The target is the bacterial large ribosomal subunit protein uL5.

Target sequence: MSSLLEQYRKKIVPAMQKAFDIENVMAVPRVEKVVINVGIGKVAKDEKFLEKAQKDLALLSGQKAVFRTAKQSISGFKTRQGMRIGLVVTLRGKRMYDFIDRLIHVALPRSKDFRGIDSKNFDSSGNLNLGIKEHSIFPEITYESLKDIFGLEVTVVTTAKNRERGIELLKLMGFPIKKDK

Starting antibody Fv, numbered sequentially along each chain: VH: DVQLQESGPSLVKPSQTLSLTCSVTGDKITYSYWSWIRKFPGNRLEYMGYVNSSGSSTYNPSLKSRISITRDTSKNQYYLDLNSVTTEDTATYYCANDDLDYWGQGTLVTVSA VL: DIVLTQSPATLSVTPGNSVSLSCRASQSVYDDLHWYQQKSHESPRLLIKFTTERASGIPSRFSGSGSGTDFTLSINSVETEDFGMYFCQQEEDDPSTFGGGTKLEIK

In silico complex, binder last:
């Protein structure tokens, strides 16, 4: 059982109902999924790097990453159709809650440059897009060379439908969101 | 292609510990979550618990005092121990990855004197 | 515990016809509802995850719908290989629970 899920049900749902005058529990915003994305265009042919990157993503997320491929050639970026351009992991359910918990309480506190999440990182639908410069902020990750370190783009997809509700949901979940203004 | 196979005794006496092994081939267990599920006579399925990619386990609360799920990454195996069994624990036991898209064949364990 | 009630308990169908299998939860499970097929002497097989997402290798004639407490597995143009047991499962609340199953059999 994830303690974050229990906190959502027992504490966050009632707080969201009060904050936004939501009568129906079914209408309370929740996190739907977490998408972890790694761009690999410049290293797409480095099989050793890609093998390590896939293992690291599986270790920090608990799920195997899949390759994303280009749908058409993009001449300005030297990208060809069918070329592997990214690694993606989509987390739902227990893996999602486990990952969020580690991100908030372990990984982000280990980041030297992290100053909190800006409210502008939320889109108009209430989803959070967070860039992590070095995946090594997760303690499960070991490396022998700094060249093995890569960045992550973490997207927290919510059912909030607007920015204000998305921000409040994730703030109540413990995401370190900066004060506005 | 990932394959899972349960092994262990088919008959266990009441009050003893039921111990099963899941052997995984085709992938390393280190990087994923791994589950045990059982099916009772009468087609009732029960999710028993899982071990995550860091080696930590989570259990069905109804079994929490009796169940242990562990793994050995050097052998690529994970294990179920169920203590103090009764005839009510007679079931077919399955190992599976936690997405439940790869399952073992299942092994019937009968608990009787 | 969240109780999942599947209906009907048995569904007889002629191959080529379409069917719908129901799963009703005792409280909301949002979209955290999954469907499995189990044929005689086989292990369960994941069909649908998160209400609507077909698992790898599952034919497009299988589809899922619903939300909250009411969920449906639809099989368009049933084939002879589709006969067997079908189970729903929720992972919204601990412990995860399964429905009692629907048997799909040849008419």
């Amino acid at each position: 059982m994830s303690s974050l899920l229990e906190q959502y049900r027992k504490k966050i749902v009632p707080a969201m109902q009060k904050a936004f005058d939501i009568e129906n529990v079914m209408a309370v915003p929740r996190v739907e999924k977490v998408v972890i994305n790694v761009g690999i265009g410049k290293v797409a042919k480095d099989e050793k790097f890609l093998e390590k990157a896939q293992k690291d993503l599986a270790l920090l997320s608990g799920q195997k990453a899949v390759f994303r491929t280009a749908k058409q050639s993009i001449s300005g970026f030297k990208t060809r159709q069918g070329m592997r351009i990214g690694l993606v992991v989509t987390l739902r359910g227990k893996r999602m809650y486990d990952f969020i918990d580690r991100l908030i309480h372990v990984a982000l506190p280990r980041s030297k440059d992290f100053r909190g999440i800006d409210s502008k990182n939320f889109d108009s639908s209430g989803n959070l897009n967070l860039g992590i410069k070095e995946h090594s902020i997760f303690p499960e990750i070991t490396y022998e060379s700094l060249k093995d370190i890569f960045g992550l783009e973490v997207t927290v997809v919510t059912t909030a439908k607007n920015r204000e509700r998305g921000i409040e949901l994730l703030k109540l979940m413990g995401f370190p969101i900066k004060k506005d203004k | 292609d990932v394959q899972l196979q349960e092994s262990g005794p088919s008959l266990v006496k009441p009050s003893q510990t039921l111990s099963l092994t899941c052997s995984v081939t085709g992938d390393k267990i280190t990087y994923s979550y791994w589950s045990w599920i059982r099916k009772f006579p009468g087609n009732r399925l029960e999710y028993m618990g899982y071990v995550n990619s860091s080696g930590s386990s989570t259990y069905n609360p109804s079994l929490k005092s009796r169940i242990s799920i562990t793994r050995d990454t050097s052998k690529n195996q994970y294990y179920l121990d169920l203590n103090s069994v009764t005839t009510e624990d007679t079931a077919t036991y399955y190992c599976a990855n936690d997405d439940l898209d790869y399952w073992g064949q299942g092994t019937l364990v009968t608990v009787s004197a | 515990d969240i109780v999942l009630t599947q209906s009907p308990a048995t569904l007889s169908v002629t191959p080529g016809n379409s069917v719908s299998l129901s799963c009703r939860a005792s409280q909301s499970v949002y979209d955290d509802l999954h469907w499995y097929q189990q044929k005689s002497h086989e292990s369960p097989r994941l069909l649908i995850k998160f209400t609507t997402e077909r698992a790898s290798g599952i034919p497009s004639r299988f589809s899922g719908s619903g939300s909250g407490t009411d969920f449906t597995l639809s099989i368009n143009s049933v084939e002879t290989e589709d006969f067997g047991m079908y189970f729903c499962q929720q992972e919204e609340d601990d412990p995860s629970t399964f429905g009692g199953g629907t048997k799909l059999e040849i008419k």

All structures and binding outcomes described here are predictions from modelled interfaces, not measurements.

The first variant carried heavy-chain Ser54Gly, and its predicted binding was stronger than that of the starting design. Neither serine nor glycine at this CDR-H2 position made steady contact with the target, but heavy-chain Ser32 gained a hydrogen bond to target Arg95. Glycine allows backbone angles that other residues disfavor and may have let the loops settle differently, although the contacts did not establish this. The mutation was kept.

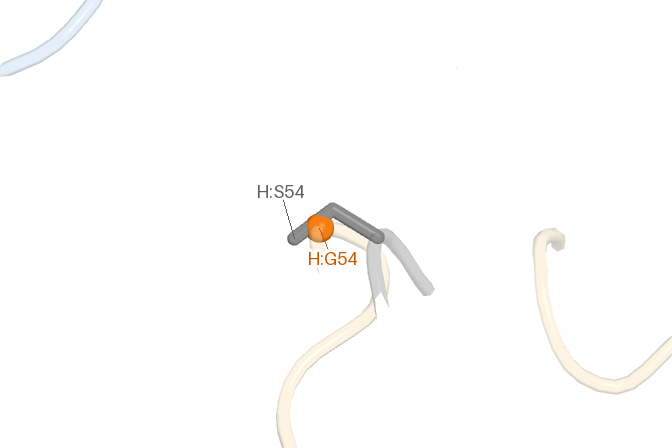
Heavy-chain Ser54Gly, with no target residue near enough to draw; in the close-ups, the old side chain is gray, the new one orange and target residues blue. Each close-up shows one of several predicted models, with close polar atoms joined by dashes; the text goes by what most predictions agree on, which may be fewer bonds.

Heavy-chain Tyr31Trp was predicted to make the antibody a less potent binder than the best design so far. In CDR-H1, tyrosine lay against Lys55, Ala58 and Leu59 of a target helix. Tryptophan reached only the first two, and light-chain Tyr30 also lost its contact with target Met26. The larger ring probably fitted this surface less well, and tyrosine was retained.

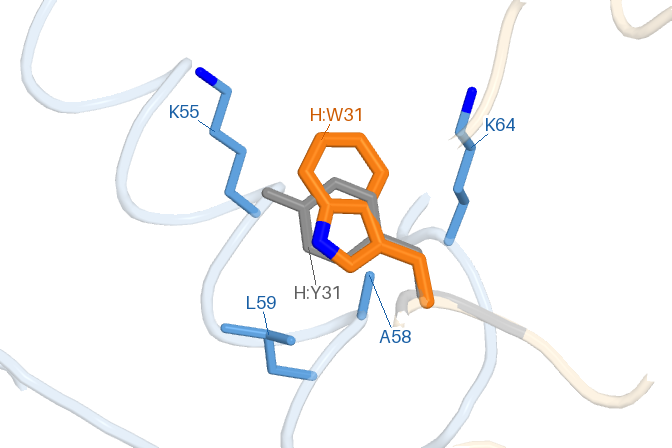
Heavy-chain Tyr31Trp with target Lys55, Ala58, Leu59 and Lys64.

Relative to the best design so far, heavy-chain Tyr31Phe weakened the modelled association. Tyrosine had covered the helix, whereas this variant could not be placed reliably on the target. Phenylalanine lacks only the hydroxyl, so that group seemed to matter, though no hydrogen bond accounted for it. Tyrosine again stayed.

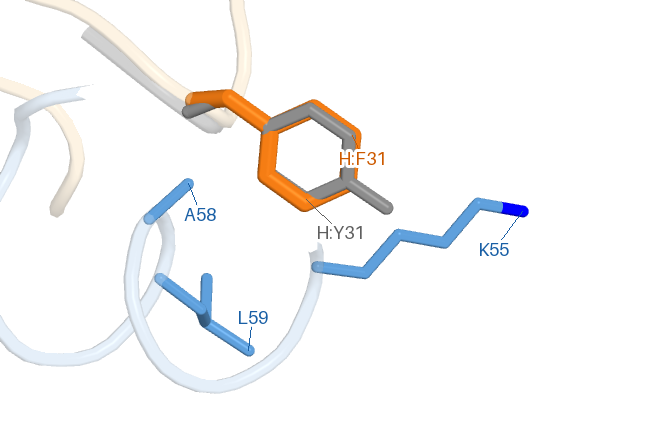
Heavy-chain Tyr31Phe with target Lys55, Ala58 and Leu59.

For heavy-chain Tyr33Phe, also in CDR-H1, computed binding was far weaker than that of the best design so far. Tyr33 had rested against target Gly62, Lys94, Arg95 and Asp98 and hydrogen-bonded to that aspartate. With phenylalanine, no dependable binding arrangement emerged. The ring alone cannot donate a hydrogen bond to a carboxylate, which probably explained the loss, and the mutation was discarded.

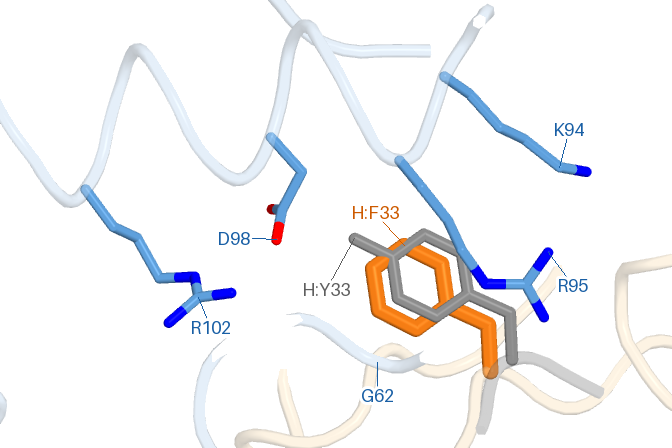
Heavy-chain Tyr33Phe with target Gly62, Lys94, Arg95, Asp98 and Arg102.

Heavy-chain Asp99Ala was expected to leave the antibody much less potent at binding than the best design so far. This CDR-H3 aspartate had formed a salt bridge with target Arg95, and without it the modelled complex became uncertain. A methyl group offers arginine neither charge nor a hydrogen-bond acceptor, and this variant could not show which mattered more. Aspartate was retained.

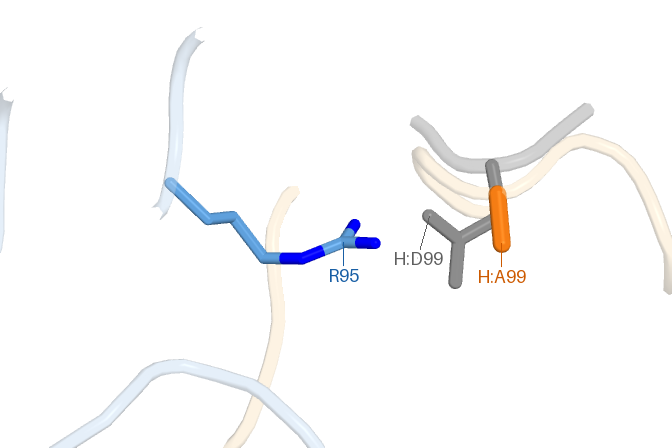
Heavy-chain Asp99Ala with target Arg95.

Heavy-chain Ser32Asn greatly strengthened the predicted association relative to the best design so far. Both serine and asparagine at this CDR-H1 position hydrogen-bonded to target Arg95, so the gain involved no new partner. The longer amide side chain may have met the arginine at a better distance or angle. Asn32 was carried forward alongside heavy-chain Gly54.

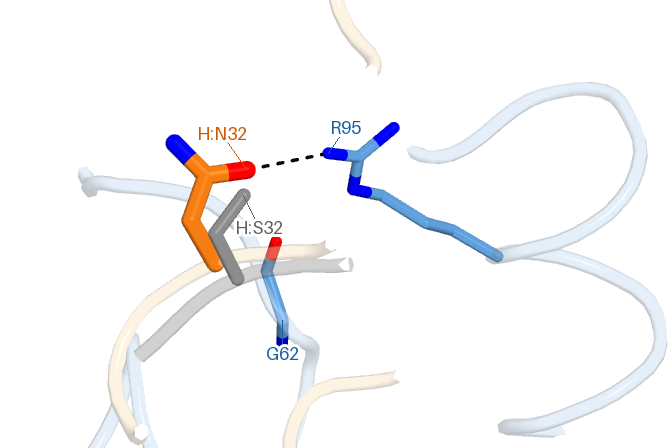
Heavy-chain Ser32Asn with target Gly62 and Arg95.

The light-chain Thr52Gln variant had modelled binding on par with the best design so far. Neither residue at this CDR-L2 position engaged the target consistently, so the longer polar side chain apparently had nothing to act on. It was not adopted.

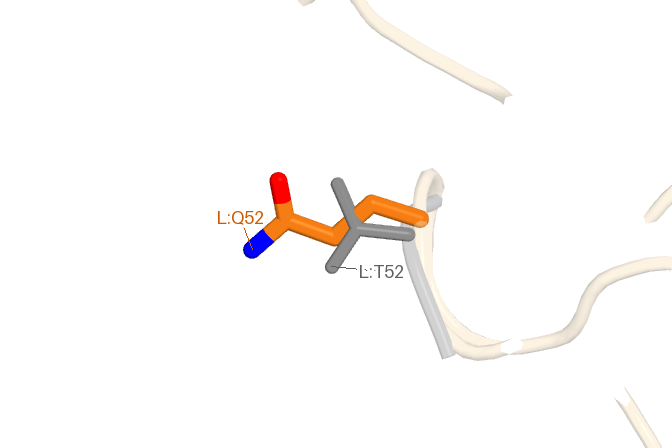
Light-chain Thr52Gln, with no target residue near enough to draw.

Light-chain Asp94Tyr was predicted to leave binding about as potent as in the best design so far. In CDR-L3, aspartate had touched target Met1 and hydrogen-bonded to its backbone. Tyrosine only grazed target Leu5, and the salt bridge between light-chain Glu53 and target Arg92 disappeared. Chain ends are often mobile, which may be why the Met1 contacts counted for little. Aspartate stayed.

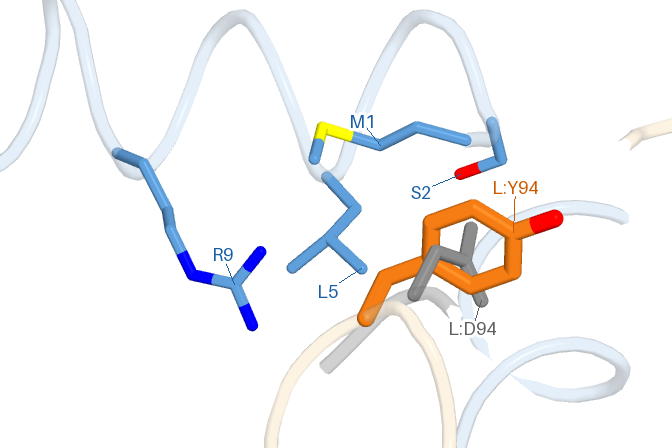
Light-chain Asp94Tyr with target Met1, Ser2, Leu5 and Arg9.

Compared with the best design so far, heavy-chain Tyr50Gln sharply weakened the computed association. The CDR-H2 tyrosine had lain against target Lys94, while the glutamine variant gave no trustworthy placement. An aromatic ring offers a broad face to lysine's hydrocarbon stem, which a flexible amide probably could not replace. The mutation was dropped.

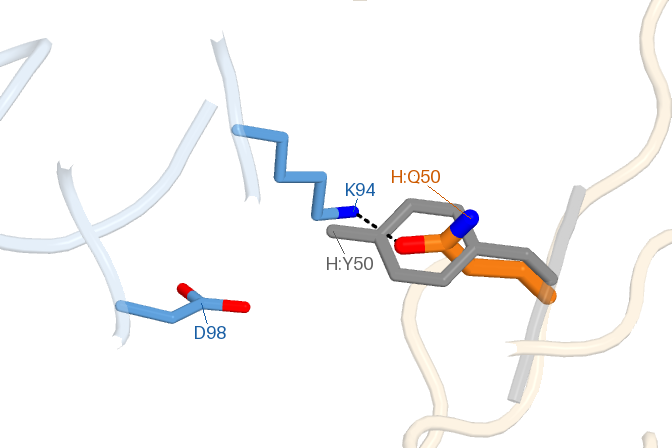
Heavy-chain Tyr50Gln with target Lys94 and Asp98.

With light-chain Asp94Thr, predicted binding roughly matched that of the best design so far. Threonine kept the contact with target Met1 but lost the hydrogen bond to its backbone. As with tyrosine, neither that bond nor the negative charge appeared necessary, and the design was left unchanged.

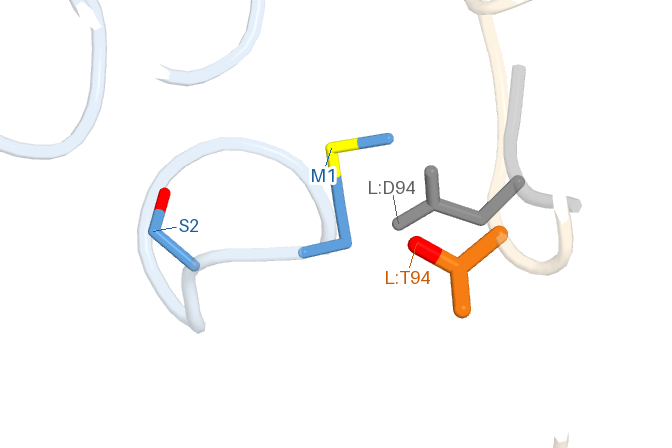
Light-chain Asp94Thr with target Met1 and Ser2.

Light-chain Glu92Ala was expected to bind about as potently as the best design so far. The CDR-L3 glutamate had made a salt bridge and a backbone hydrogen bond with target Arg9, whereas alanine merely brushed target Leu5. Neighboring light-chain Asp93 also paired with Arg9 and may have made the glutamate dispensable. With nothing gained, Glu92 remained.

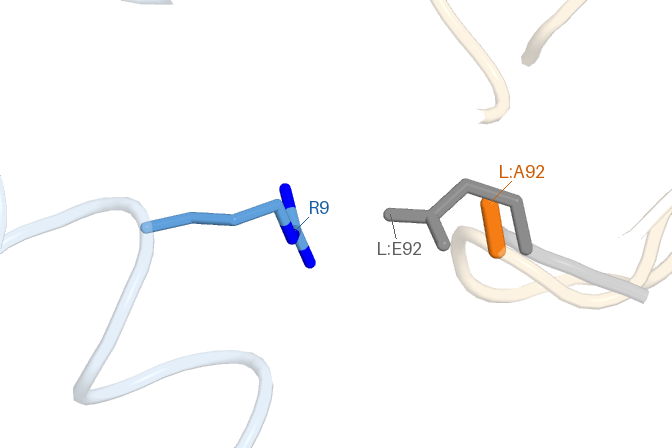
Light-chain Glu92Ala with target Arg9.

Together, heavy-chain Thr30Ile and light-chain Asp32Leu strengthened the modelled association over the best design so far. In CDR-H1, threonine had only skimmed target Ala58 and Leu59, whereas isoleucine settled against Leu59, a suitable hydrophobic partner. In CDR-L1, aspartate had lacked a steady contact, and leucine lightly touched target Arg92. The added hydrophobic contact was a plausible cause, but neither mutation was tested alone. Both were kept.

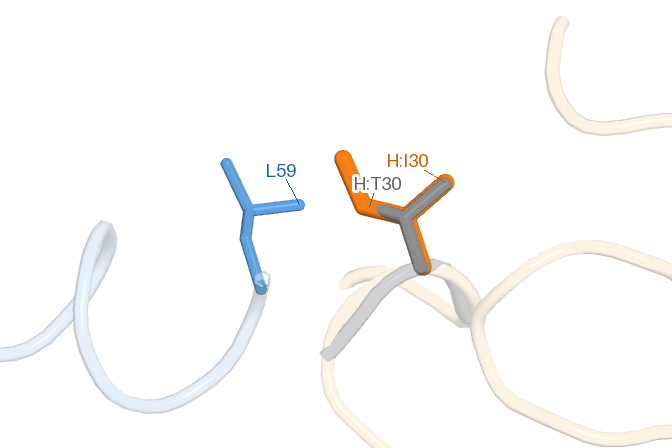
Heavy-chain Thr30Ile with target Leu59.

The variant combining heavy-chain Asn32Leu and light-chain Ser28Tyr had far weaker predicted binding than the best design so far. Leucine gave up the hydrogen bond to target Arg95 and lay against target Gln63 and Lys64, while heavy-chain Asp27 gained a salt bridge to Lys64. In CDR-L1, tyrosine touched target Met26 as serine had. Losing a polar partner for Arg95 was the likelier cause, though the bulkier tyrosine could have contributed. Neither mutation was kept.

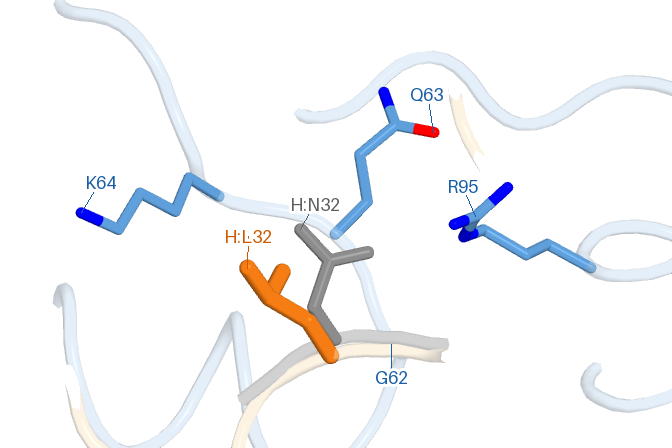
Heavy-chain Asn32Leu with target Gly62, Gln63, Lys64 and Arg95.

Heavy-chain Asp99Glu with light-chain Phe50Thr was predicted to make binding less potent than in the best design so far. Glutamate preserved the salt bridge to target Arg95, and heavy-chain Asp98 gained one too. In CDR-L2, threonine lost phenylalanine's contact with target Arg92, and the bridge from light-chain Glu53 to that arginine also vanished. Removing the ring from Arg92 may have been costly, but its effect could not be separated from that of the longer acid. The pair was discarded.

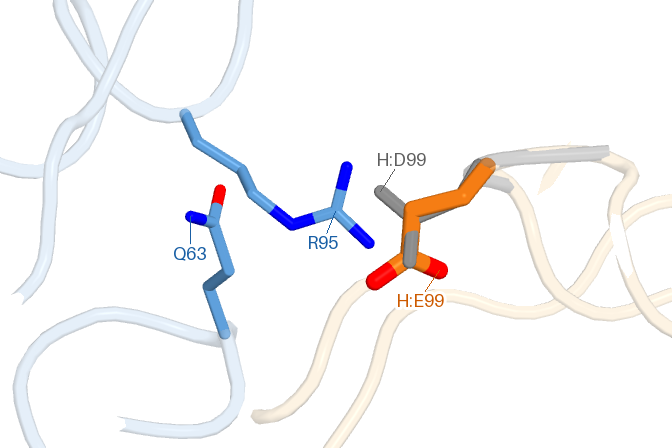
Heavy-chain Asp99Glu with target Gln63 and Arg95.

Heavy-chain Tyr50Thr and light-chain Phe50Tyr together greatly weakened the computed association relative to the best design so far. The new light-chain tyrosine still lay against target Arg92, but the heavy-chain threonine scarcely reached target Lys94. Heavy-chain Tyr47, in the framework, lost its hydrogen bond to that lysine, while heavy-chain Asp98 gained a salt bridge to target Arg95. Given the earlier glutamine result, loss of the heavy-chain ring was the more likely cause. Both mutations were dropped.

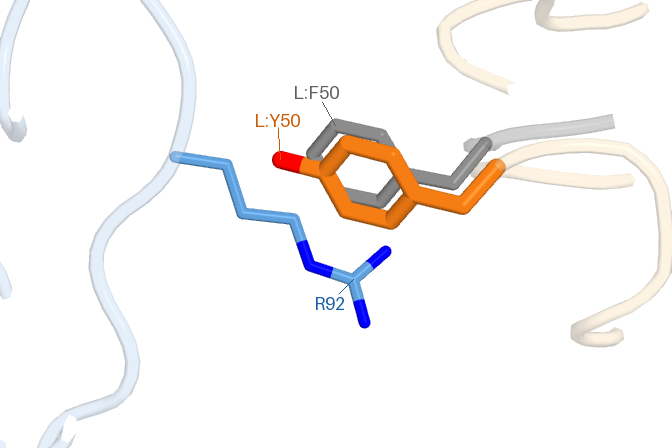
Light-chain Phe50Tyr with target Arg92.

For heavy-chain Asp99Asn, predicted binding was comparable to that of the best design so far. The salt bridge to target Arg95 became a hydrogen bond, and heavy-chain Asp98 formed a bridge to that arginine. Set beside the alanine result, this suggested that position 99 needed a polar partner for Arg95 but could forgo charge, perhaps because its neighbor supplied it. Aspartate was retained.

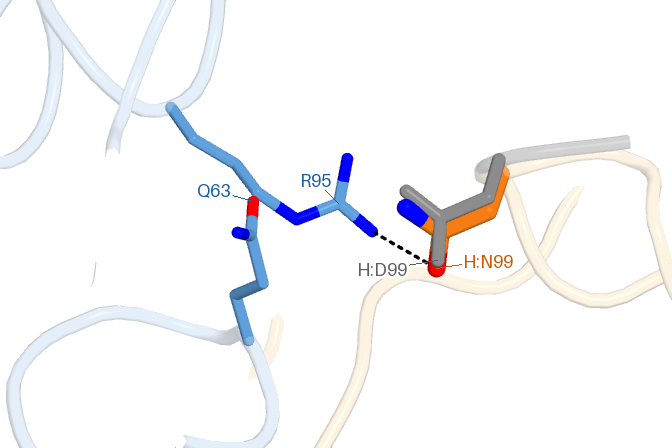
Heavy-chain Asp99Asn with target Gln63 and Arg95.

The best design overall carried heavy-chain Thr30Ile, Ser32Asn and Ser54Gly with light-chain Asp32Leu. Its interface was modelled with confidence, and its predicted binding was far stronger than at the start.

Final sequence: VH: DVQLQESGPSLVKPSQTLSLTCSVTGDKIIYNYWSWIRKFPGNRLEYMGYVNSGGSSTYNPSLKSRISITRDTSKNQYYLDLNSVTTEDTATYYCANDDLDYWGQGTLVTVSA VL: DIVLTQSPATLSVTPGNSVSLSCRASQSVYDLLHWYQQKSHESPRLLIKFTTERASGIPSRFSGSGSGTDFTLSINSVETEDFGMYFCQQEEDDPSTFGGGTKLEIK

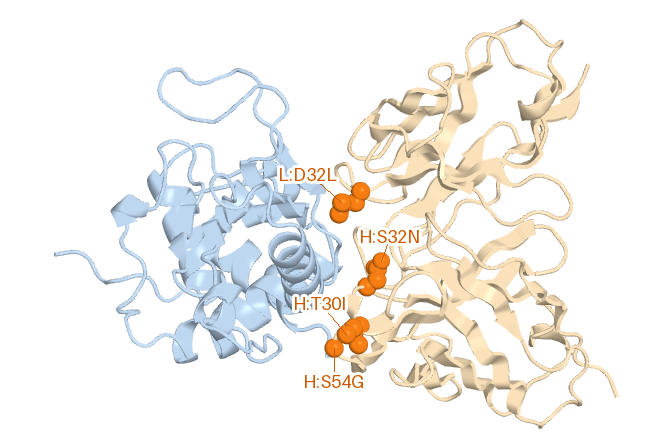
The final complex, with the target pale blue, the antibody pale orange and side chains that differ from the start shown as orange spheres.

Taken together, the predictions favored a heavy chain closely fitted to the target helix bearing Lys94, Arg95 and Asp98. They favored tyrosine at heavy-chain 33 to hydrogen-bond with target Asp98, and tyrosine at heavy-chain 50 against Lys94, which heavy-chain Tyr47 and Asp98 also held. Target Arg95 was best served by polar partners: asparagine at heavy-chain 32, and aspartate or asparagine at 99. On the helix bearing Leu59, heavy-chain 31 called specifically for tyrosine among the aromatics tried.

With less certainty, the predictions favored isoleucine at heavy-chain 30 together with leucine at light-chain 32, and an aromatic ring at light-chain 50 beside target Arg92. Glycine at heavy-chain 54 helped without touching the target, while light-chain 52, 92 and 94 tolerated the substitutions tried. The changes to avoid were removing the hydroxyl from heavy-chain Tyr31 or Tyr33, enlarging the ring at 31, taking the ring away from Lys94, and replacing the polar partners of Arg95 with nonpolar side chains.